# Designing a minibinder for a bacterial PilZ domain-containing protein

The starting design is a helical minibinder of 63 residues, with its second and third helices against a mostly helical patch of a bacterial PilZ domain-containing protein.

Target sequence: MAGKEITVTFYRQNHVRDNWKVDLQGGESQRFFGTLAEDLSRSGVILKQAVNDGFTIDINSYSDLLNAVRISSPTDGFANVCVGHVIGQSPNLNLLDDIRRAVTRIAFAPETVPPEDHNRKVCHNCGCGC

Starting binder: MEEEIREVQRSGKLPELANMAARLYRRKELYERLAKGGNELPLIAIEPIVEYIRKLIREVRAA

The predicted pose of the binder on its target:
Amino acid sequence: MAGKEITVTFYRQNHVRDNWKVDLQGGESQRFFGTLAEDLSRSGVILKQAVNDGFTIDINSYSDLLNAVRISSPTDGFANVCVGHVIGQSPNLNLLDDIRRAVTRIAFAPETVPPEDHNRKVCHNCGCGC
Amino acid sequence: MEEEIREVQRSGKLPELANMAARLYRRKELYERLAKGGNELPLIAIEPIVEYIRKLIREVRAA
Repeated sequence: MAGKEITVTFYRQNHVRDNWKVDLQGGESQRFFGTLAEDLSRSGVILKQAVNDGFTIDINSYSDLLNAVRISSPTDGFANVCVGHVIGQSPNLNLLDDIRRAVTRIAFAPETVPPEDHNRKVCHNCGCGC
Repeated sequence: MEEEIREVQRSGKLPELANMAARLYRRKELYERLAKGGNELPLIAIEPIVEYIRKLIREVRAA
């Protein structure tokens, strides 16, 4: 199967509570993304990480944190969906687990990801309508 | 669940949705087999797949 490419982009965040913070430079995060990338590669999926410093999201709730992490999968038609759009509710308020859930859902079940709905309560504070 | 998918396919209503439910059911079976072979990552998608199949079945029945 021709590989699809999924990129996880971290946007700049203000006011993140300590118990939600993930140190992207830390060993735990690097091992998490390395393991996830290796596992996805067995299914022909390429996982990439990116940082975008041109867009900042104020973190007033955990759902704002999920809004600050965006996923693209051009093969599946996703240009910049947030983790919260993909997974809905976070079961344990664990950002790395939520990223795994979101990336895996797009990788293996993109049809199940809800379309953007302008009438939904906004899961994001950025004003994009998602 | 497989029998429900066959029934909605036979109804002829909303065949695109019924066929999608069938494709997703076969995909669920594939992911279950991969897990038996040691690749458990796709299992994370099973619950969303099952929920989506149920949604599709309901929509076809309501048509």

From helix 2, binder R27 and Y31 hydrogen-bond to the backbone of target F108. Along helix 3, binder L41, P42 and A45 surround the F108 side chain, while I44, P48, I49 and Y52 cover target residues from R100 to T112. All structures and binding effects here are computed, and none has been tested experimentally.

## L24F

Binder L24, in helix 2, only grazes target E111. How does L24F stack up against the starting design?

It is predicted to fall behind. The ring does rest against E111, so the contacts leave the decline unexplained.

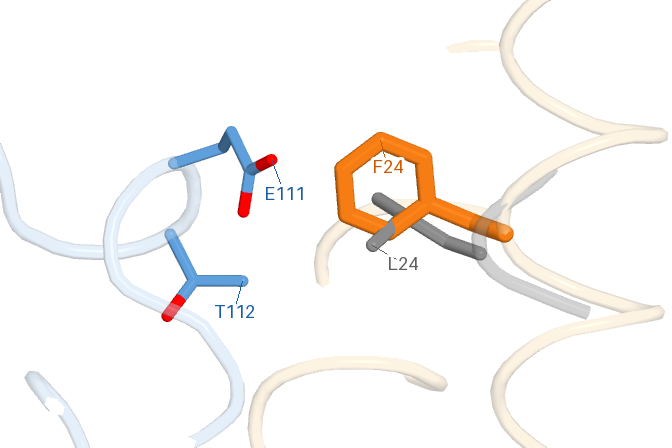
L24F near target E111 and T112, with the old side chain gray, the new one orange and target residues blue. The close-ups each come from a single predicted structure, whose polar contacts are dashed; the text counts only contacts that most of the models share.

## L41K

Binder L41, in helix 3, nestles among target L36, D39, L40, T104 and F108. Is L41K likely to gain or lose affinity?

A large loss is predicted, and the variant has no reliable modeled placement. Lysine probably brings a charge into a largely nonpolar pocket.

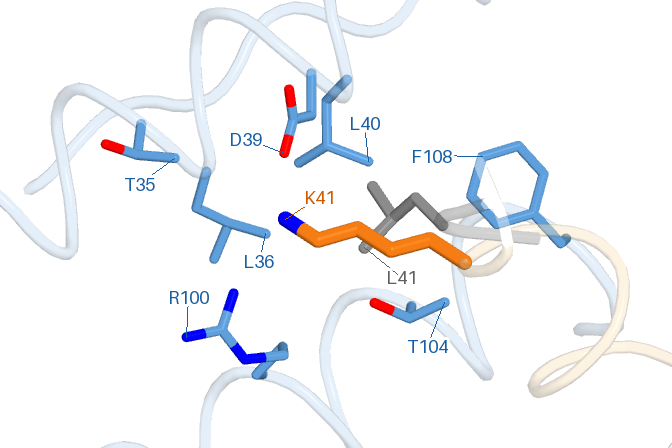
L41K laid onto the earlier design's pose, near target L36, D39, L40 and F108.

## A45R and Y52F

In helix 3, binder A45 lies against target F108, and Y52 against target E111 and T112. Do A45R and Y52F together make the binder stick better?

No, predicted binding is far worse, with no dependable pose. Arginine may be too large for alanine's space, but its effect cannot be separated from losing the tyrosine hydroxyl.

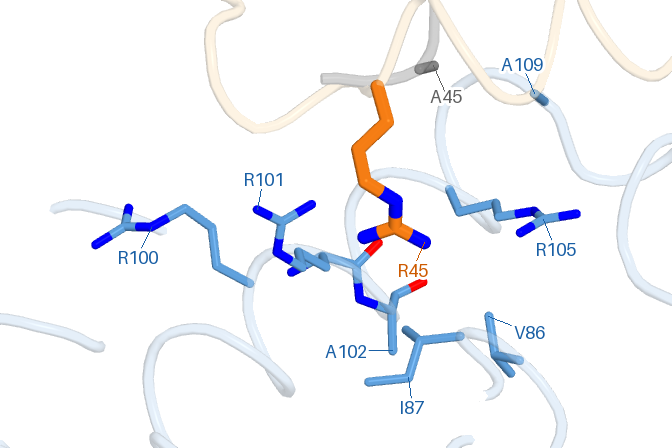
A45R laid onto the earlier design's pose, near target I87, R101 and R105.

## P42Y

Binder P42, early in helix 3, touches target F108. Should P42Y be avoided?

No, it boosts predicted binding and is carried forward. Y42 keeps the F108 contact and hydrogen-bonds to target S43. Elsewhere, binder N39 gains a hydrogen bond to the backbone of target D39, binder L41 reaches target R100, and binder Y52 leaves target E111. The larger ring plausibly covers F108 better.

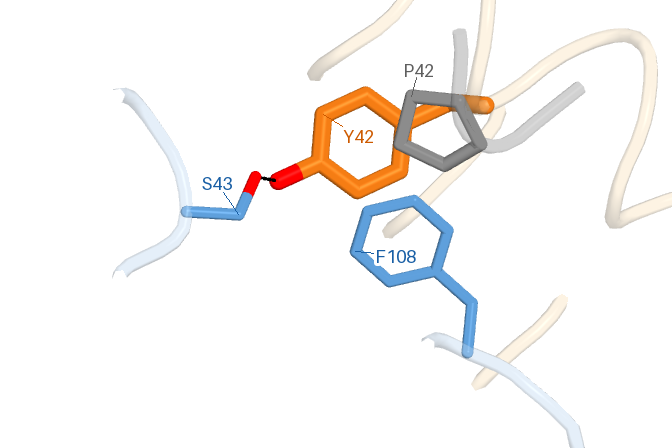
P42Y beside target S43 and F108.

## M20F and R27K

In helix 2, binder M20 has no lasting target contact, while R27 bonds to the target F108 backbone and forms a salt bridge with target E111. Which binds more tightly, the variant with M20F and R27K or the best design so far?

The variant is predicted to, and both substitutions stay. K27 preserves both of arginine's interactions, and F20 settles against E111. That added surface may help, though this comparison cannot divide the credit.

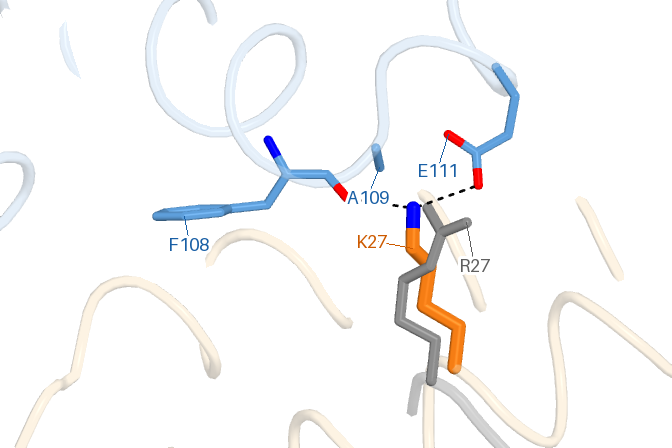
R27K beside target F108, A109 and E111.

## P48F

Binder P48, midway along helix 3, touches target R105. What does P48F do to predicted binding?

Improvement. F48 is kept, and it contacts target I87, R101 and R105, while binder L24 now reaches target T112. The ring likely suits isoleucine and the arginines' carbon chains, and removing a mid-helix proline may also steady the binder.

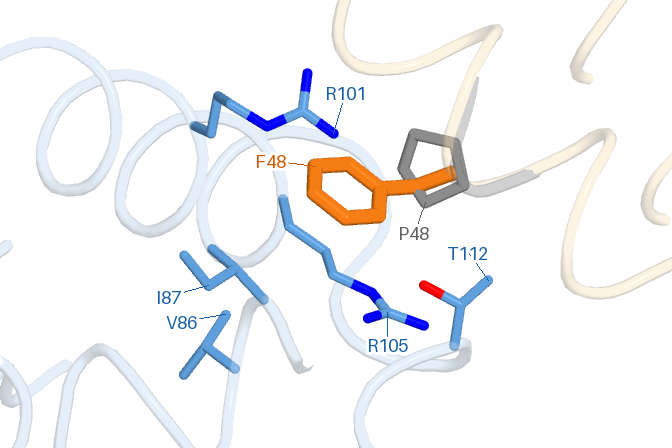
P48F among target I87, R101 and R105.

## L41R

Binder L41 now touches target L36, D39, L40, R100 and F108. How does L41R compare with the best design so far?

It lands far behind in predicted binding. R41 forms a salt bridge with target D39 and still touches F108, but gives up L36, L40 and R100. Binder N39 also loses its hydrogen bond. An ion pair apparently cannot replace leucine's nonpolar fit.

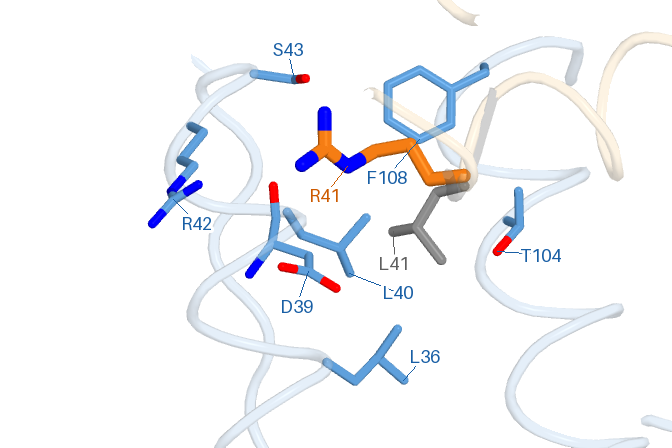
L41R near target L36, D39, L40 and F108.

## N39E and I49D

Binder N39, in a loop, bonds to the backbone of target D39, and binder I49, in helix 3, rests on target A109. Are N39E and I49D likely to raise or lower affinity?

They are expected to lower it sharply. E39 trades the backbone bond for a salt bridge with target R42, while D49 puts negative charge near target E111. Repulsion and lost packing are plausible causes, but neither substitution is isolated.

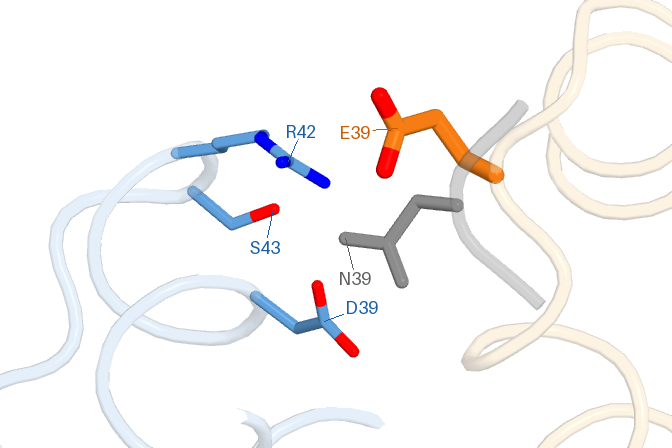
N39E near target D39, R42 and S43.

## L41Y

Binder L41 spans the pocket between target L36, L40 and F108. Does L41Y strengthen the binder's grip?

No, predicted binding weakens. Y41 hydrogen-bonds to target D39 and touches T104, but loses L40 and F108. Binder N39 and Y42 lose their hydrogen bonds too, suggesting that the bulky ring displaces its neighbors.

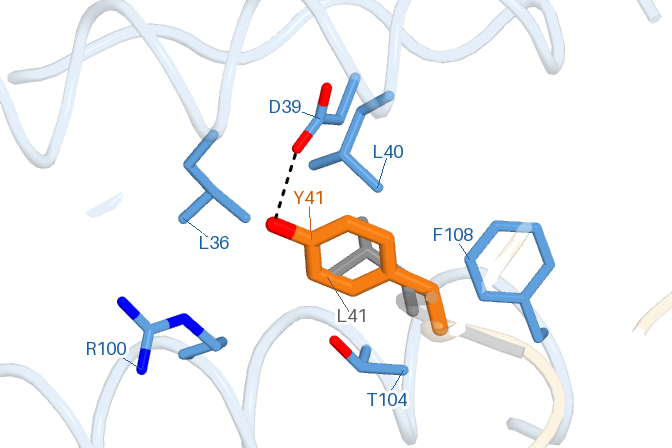
L41Y among target L36, D39, R100 and T104.

## Y42F

Binder Y42 leans on target F108 and bonds to target S43. Is Y42F a substitution to avoid?

Not necessarily, since it is predicted to be neutral. F42 keeps the packing without the hydrogen bond, so the ring seems to matter more than the hydroxyl. Y42 stays.

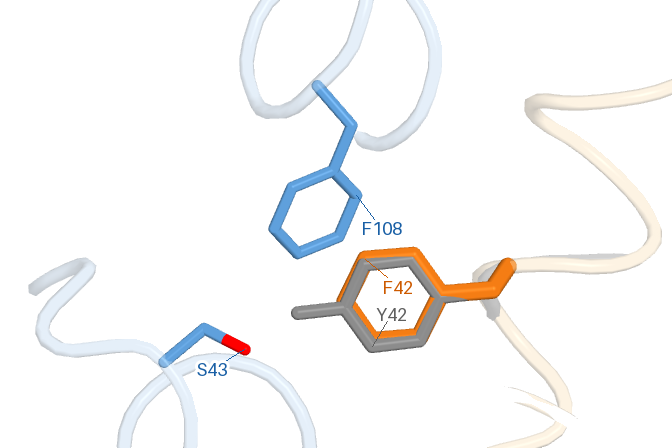
Y42F beside target S43 and F108.

## Y52R

Binder Y52 now touches just target T112. Which holds the target more tightly, Y52R or the best design so far?

Neither, as they look equivalent in the predictions. R52 also lies against T112, so this contact appears not to require a ring. Y52 is retained.

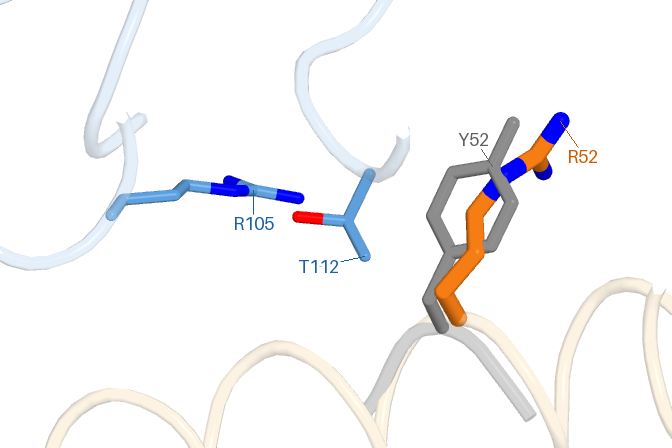
Y52R near target R105 and T112.

## E7I and R61L

Binder E7, in helix 1, and R61, in helix 3, make no regular contact with the target. What predicted effect on binding do E7I and R61L have?

Essentially none. Neither new side chain engages the target, which probably explains why, and the pair is not adopted.

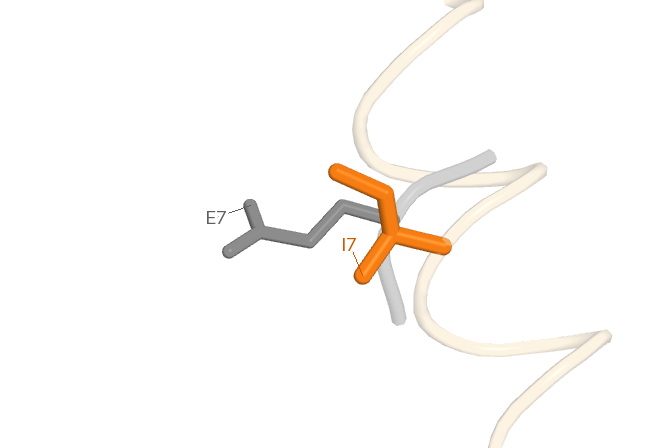
E7I, with no target residue close enough to draw.

## E47S

Binder E47, in helix 3, forms a salt bridge with target R101. Where does E47S stand against the best design so far?

It is roughly level in predicted binding, although serine loses the contact. The bridge may add little because water competes for both charges. E47 remains.

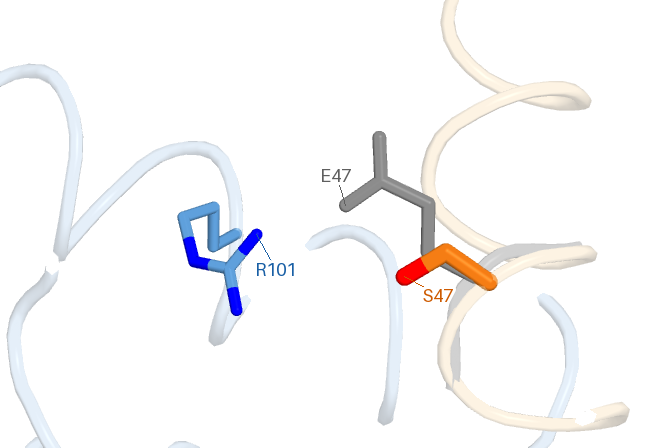
E47S near target R101.

## E32Q

Binder E32, in helix 2, has no consistent target partner. Is E32Q likely to gain or lose affinity?

Neither, as affinity is expected to hold. Glutamine also stays clear of the target, so this charge seems unimportant to the interface. E32 is left in place.

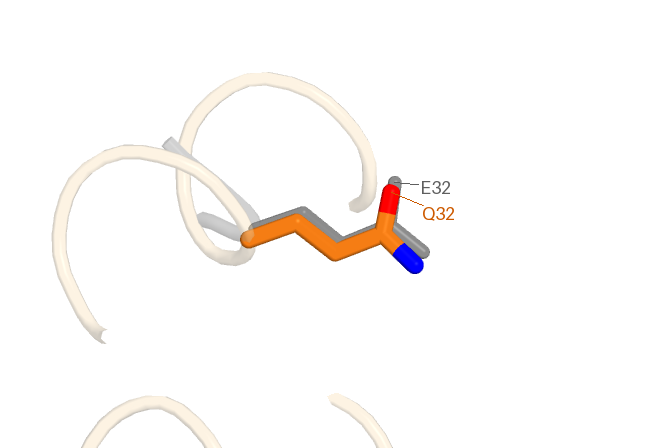
E32Q, with no target residue within drawing range.

## L24Y and F48D

Binder L24 touches target E111 and T112, and binder F48 covers target I87, R101 and R105. Do L24Y and F48D help the binder stick?

No, predicted binding is much worse. Y24 keeps only E111, D48 keeps only R105, and binder F20 loses E111. Despite the nearby arginines, aspartate probably cannot replace the ring's broad surface, though Y24 may share the blame.

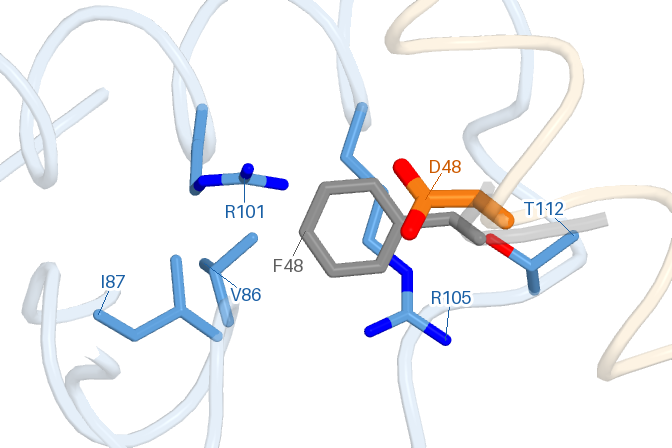
F48D near target I87, R101 and R105.

## F48Y

Binder F48 lies against target I87 and the arginines R101 and R105. Should F48Y be avoided?

Not necessarily, as predicted binding is about the same. Y48 loses I87 but still touches both arginines and hydrogen-bonds to R101. Either ring seems to provide enough cover, and F48 stays.

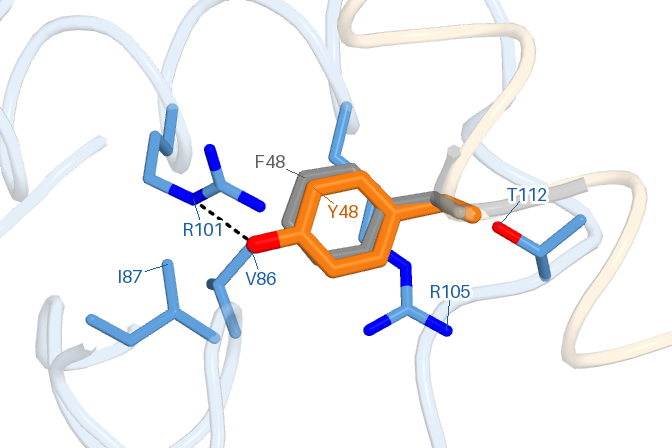
F48Y among target I87, R101 and R105.

## K27R

Binder K27 bonds to the target F108 backbone and both touches and forms a salt bridge with target E111. Which binds more tightly, K27R or the best design so far?

They are predicted to be equivalent, so K27 stays. Arginine makes both polar interactions, though packing on E111 by this residue and binder L24 is lost. The tie suggests that M20F supplied the earlier paired gain.

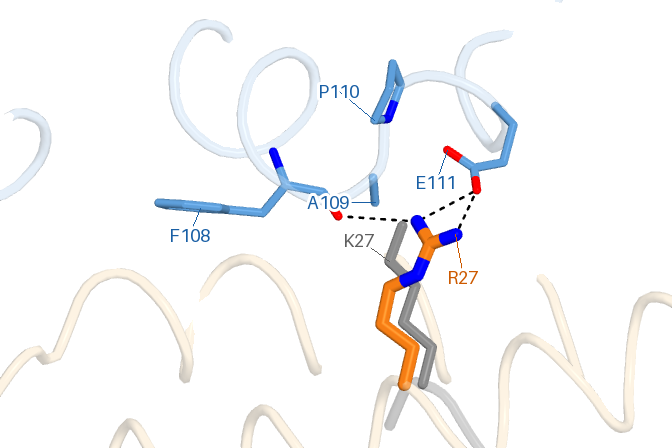
K27R beside target F108 and E111.

## L41V

Binder L41 reaches target L36, D39, L40, R100 and F108. What is the predicted binding consequence of L41V?

Decline. V41 touches only D39 and F108. Valine is nonpolar but probably too short to fill the pocket, so L41 is kept.

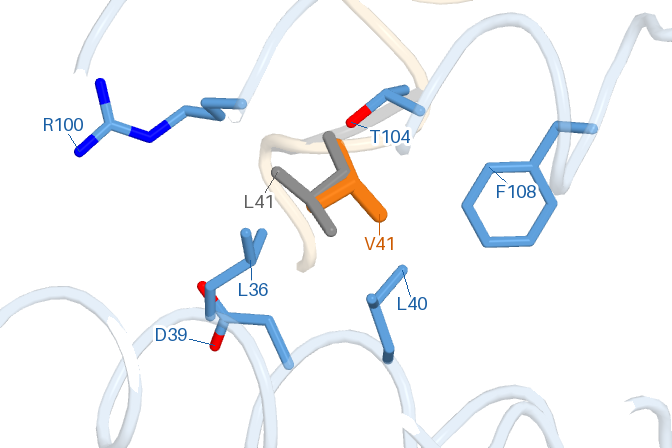
L41V near target L36, D39, L40 and F108.

## The final design

The best design overall carries M20F, R27K, P42Y and P48F. It is predicted to bind far better than the start, with a confidently modeled interface.

Final binder: MEEEIREVQRSGKLPELANFAARLYRKKELYERLAKGGNELYLIAIEFIVEYIRKLIREVRAA

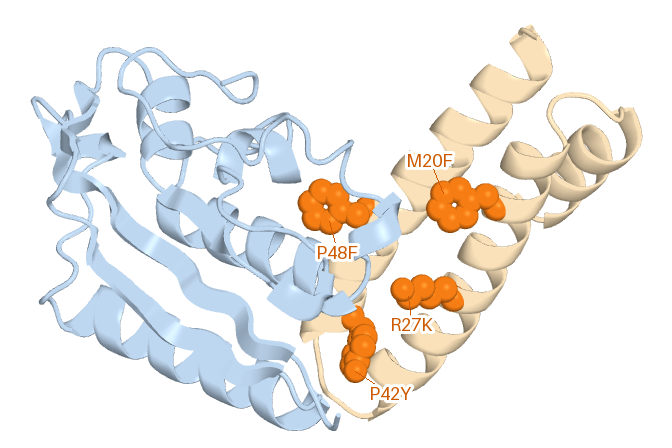
The final complex, with the target pale blue, the binder pale orange and side chains that differ from the start as orange spheres.

## What this target wants from a binder

The predictions favor close nonpolar packing around target F108. Leucine at binder position 41 outperforms every longer, shorter or aromatic replacement tried. They also favor phenylalanine or tyrosine at binder 42, against F108, and at binder 48, across target R101 and R105.

Near target E111, either lysine or arginine serves at binder 27, and phenylalanine probably helps at binder 20. Binder Y31 and I44 contact the target in both the starting and final designs but are never varied. Binder 47 tolerates serine, and 52 tolerates arginine.

The predictions argue against charge at binder 41 and phenylalanine at 24. On the weaker evidence of paired substitutions, they also favor keeping binder 45 small and avoiding aspartate at 48 and 49. Throughout, filling the target's nonpolar surfaces appears to count for more than adding a salt bridge or hydrogen bond.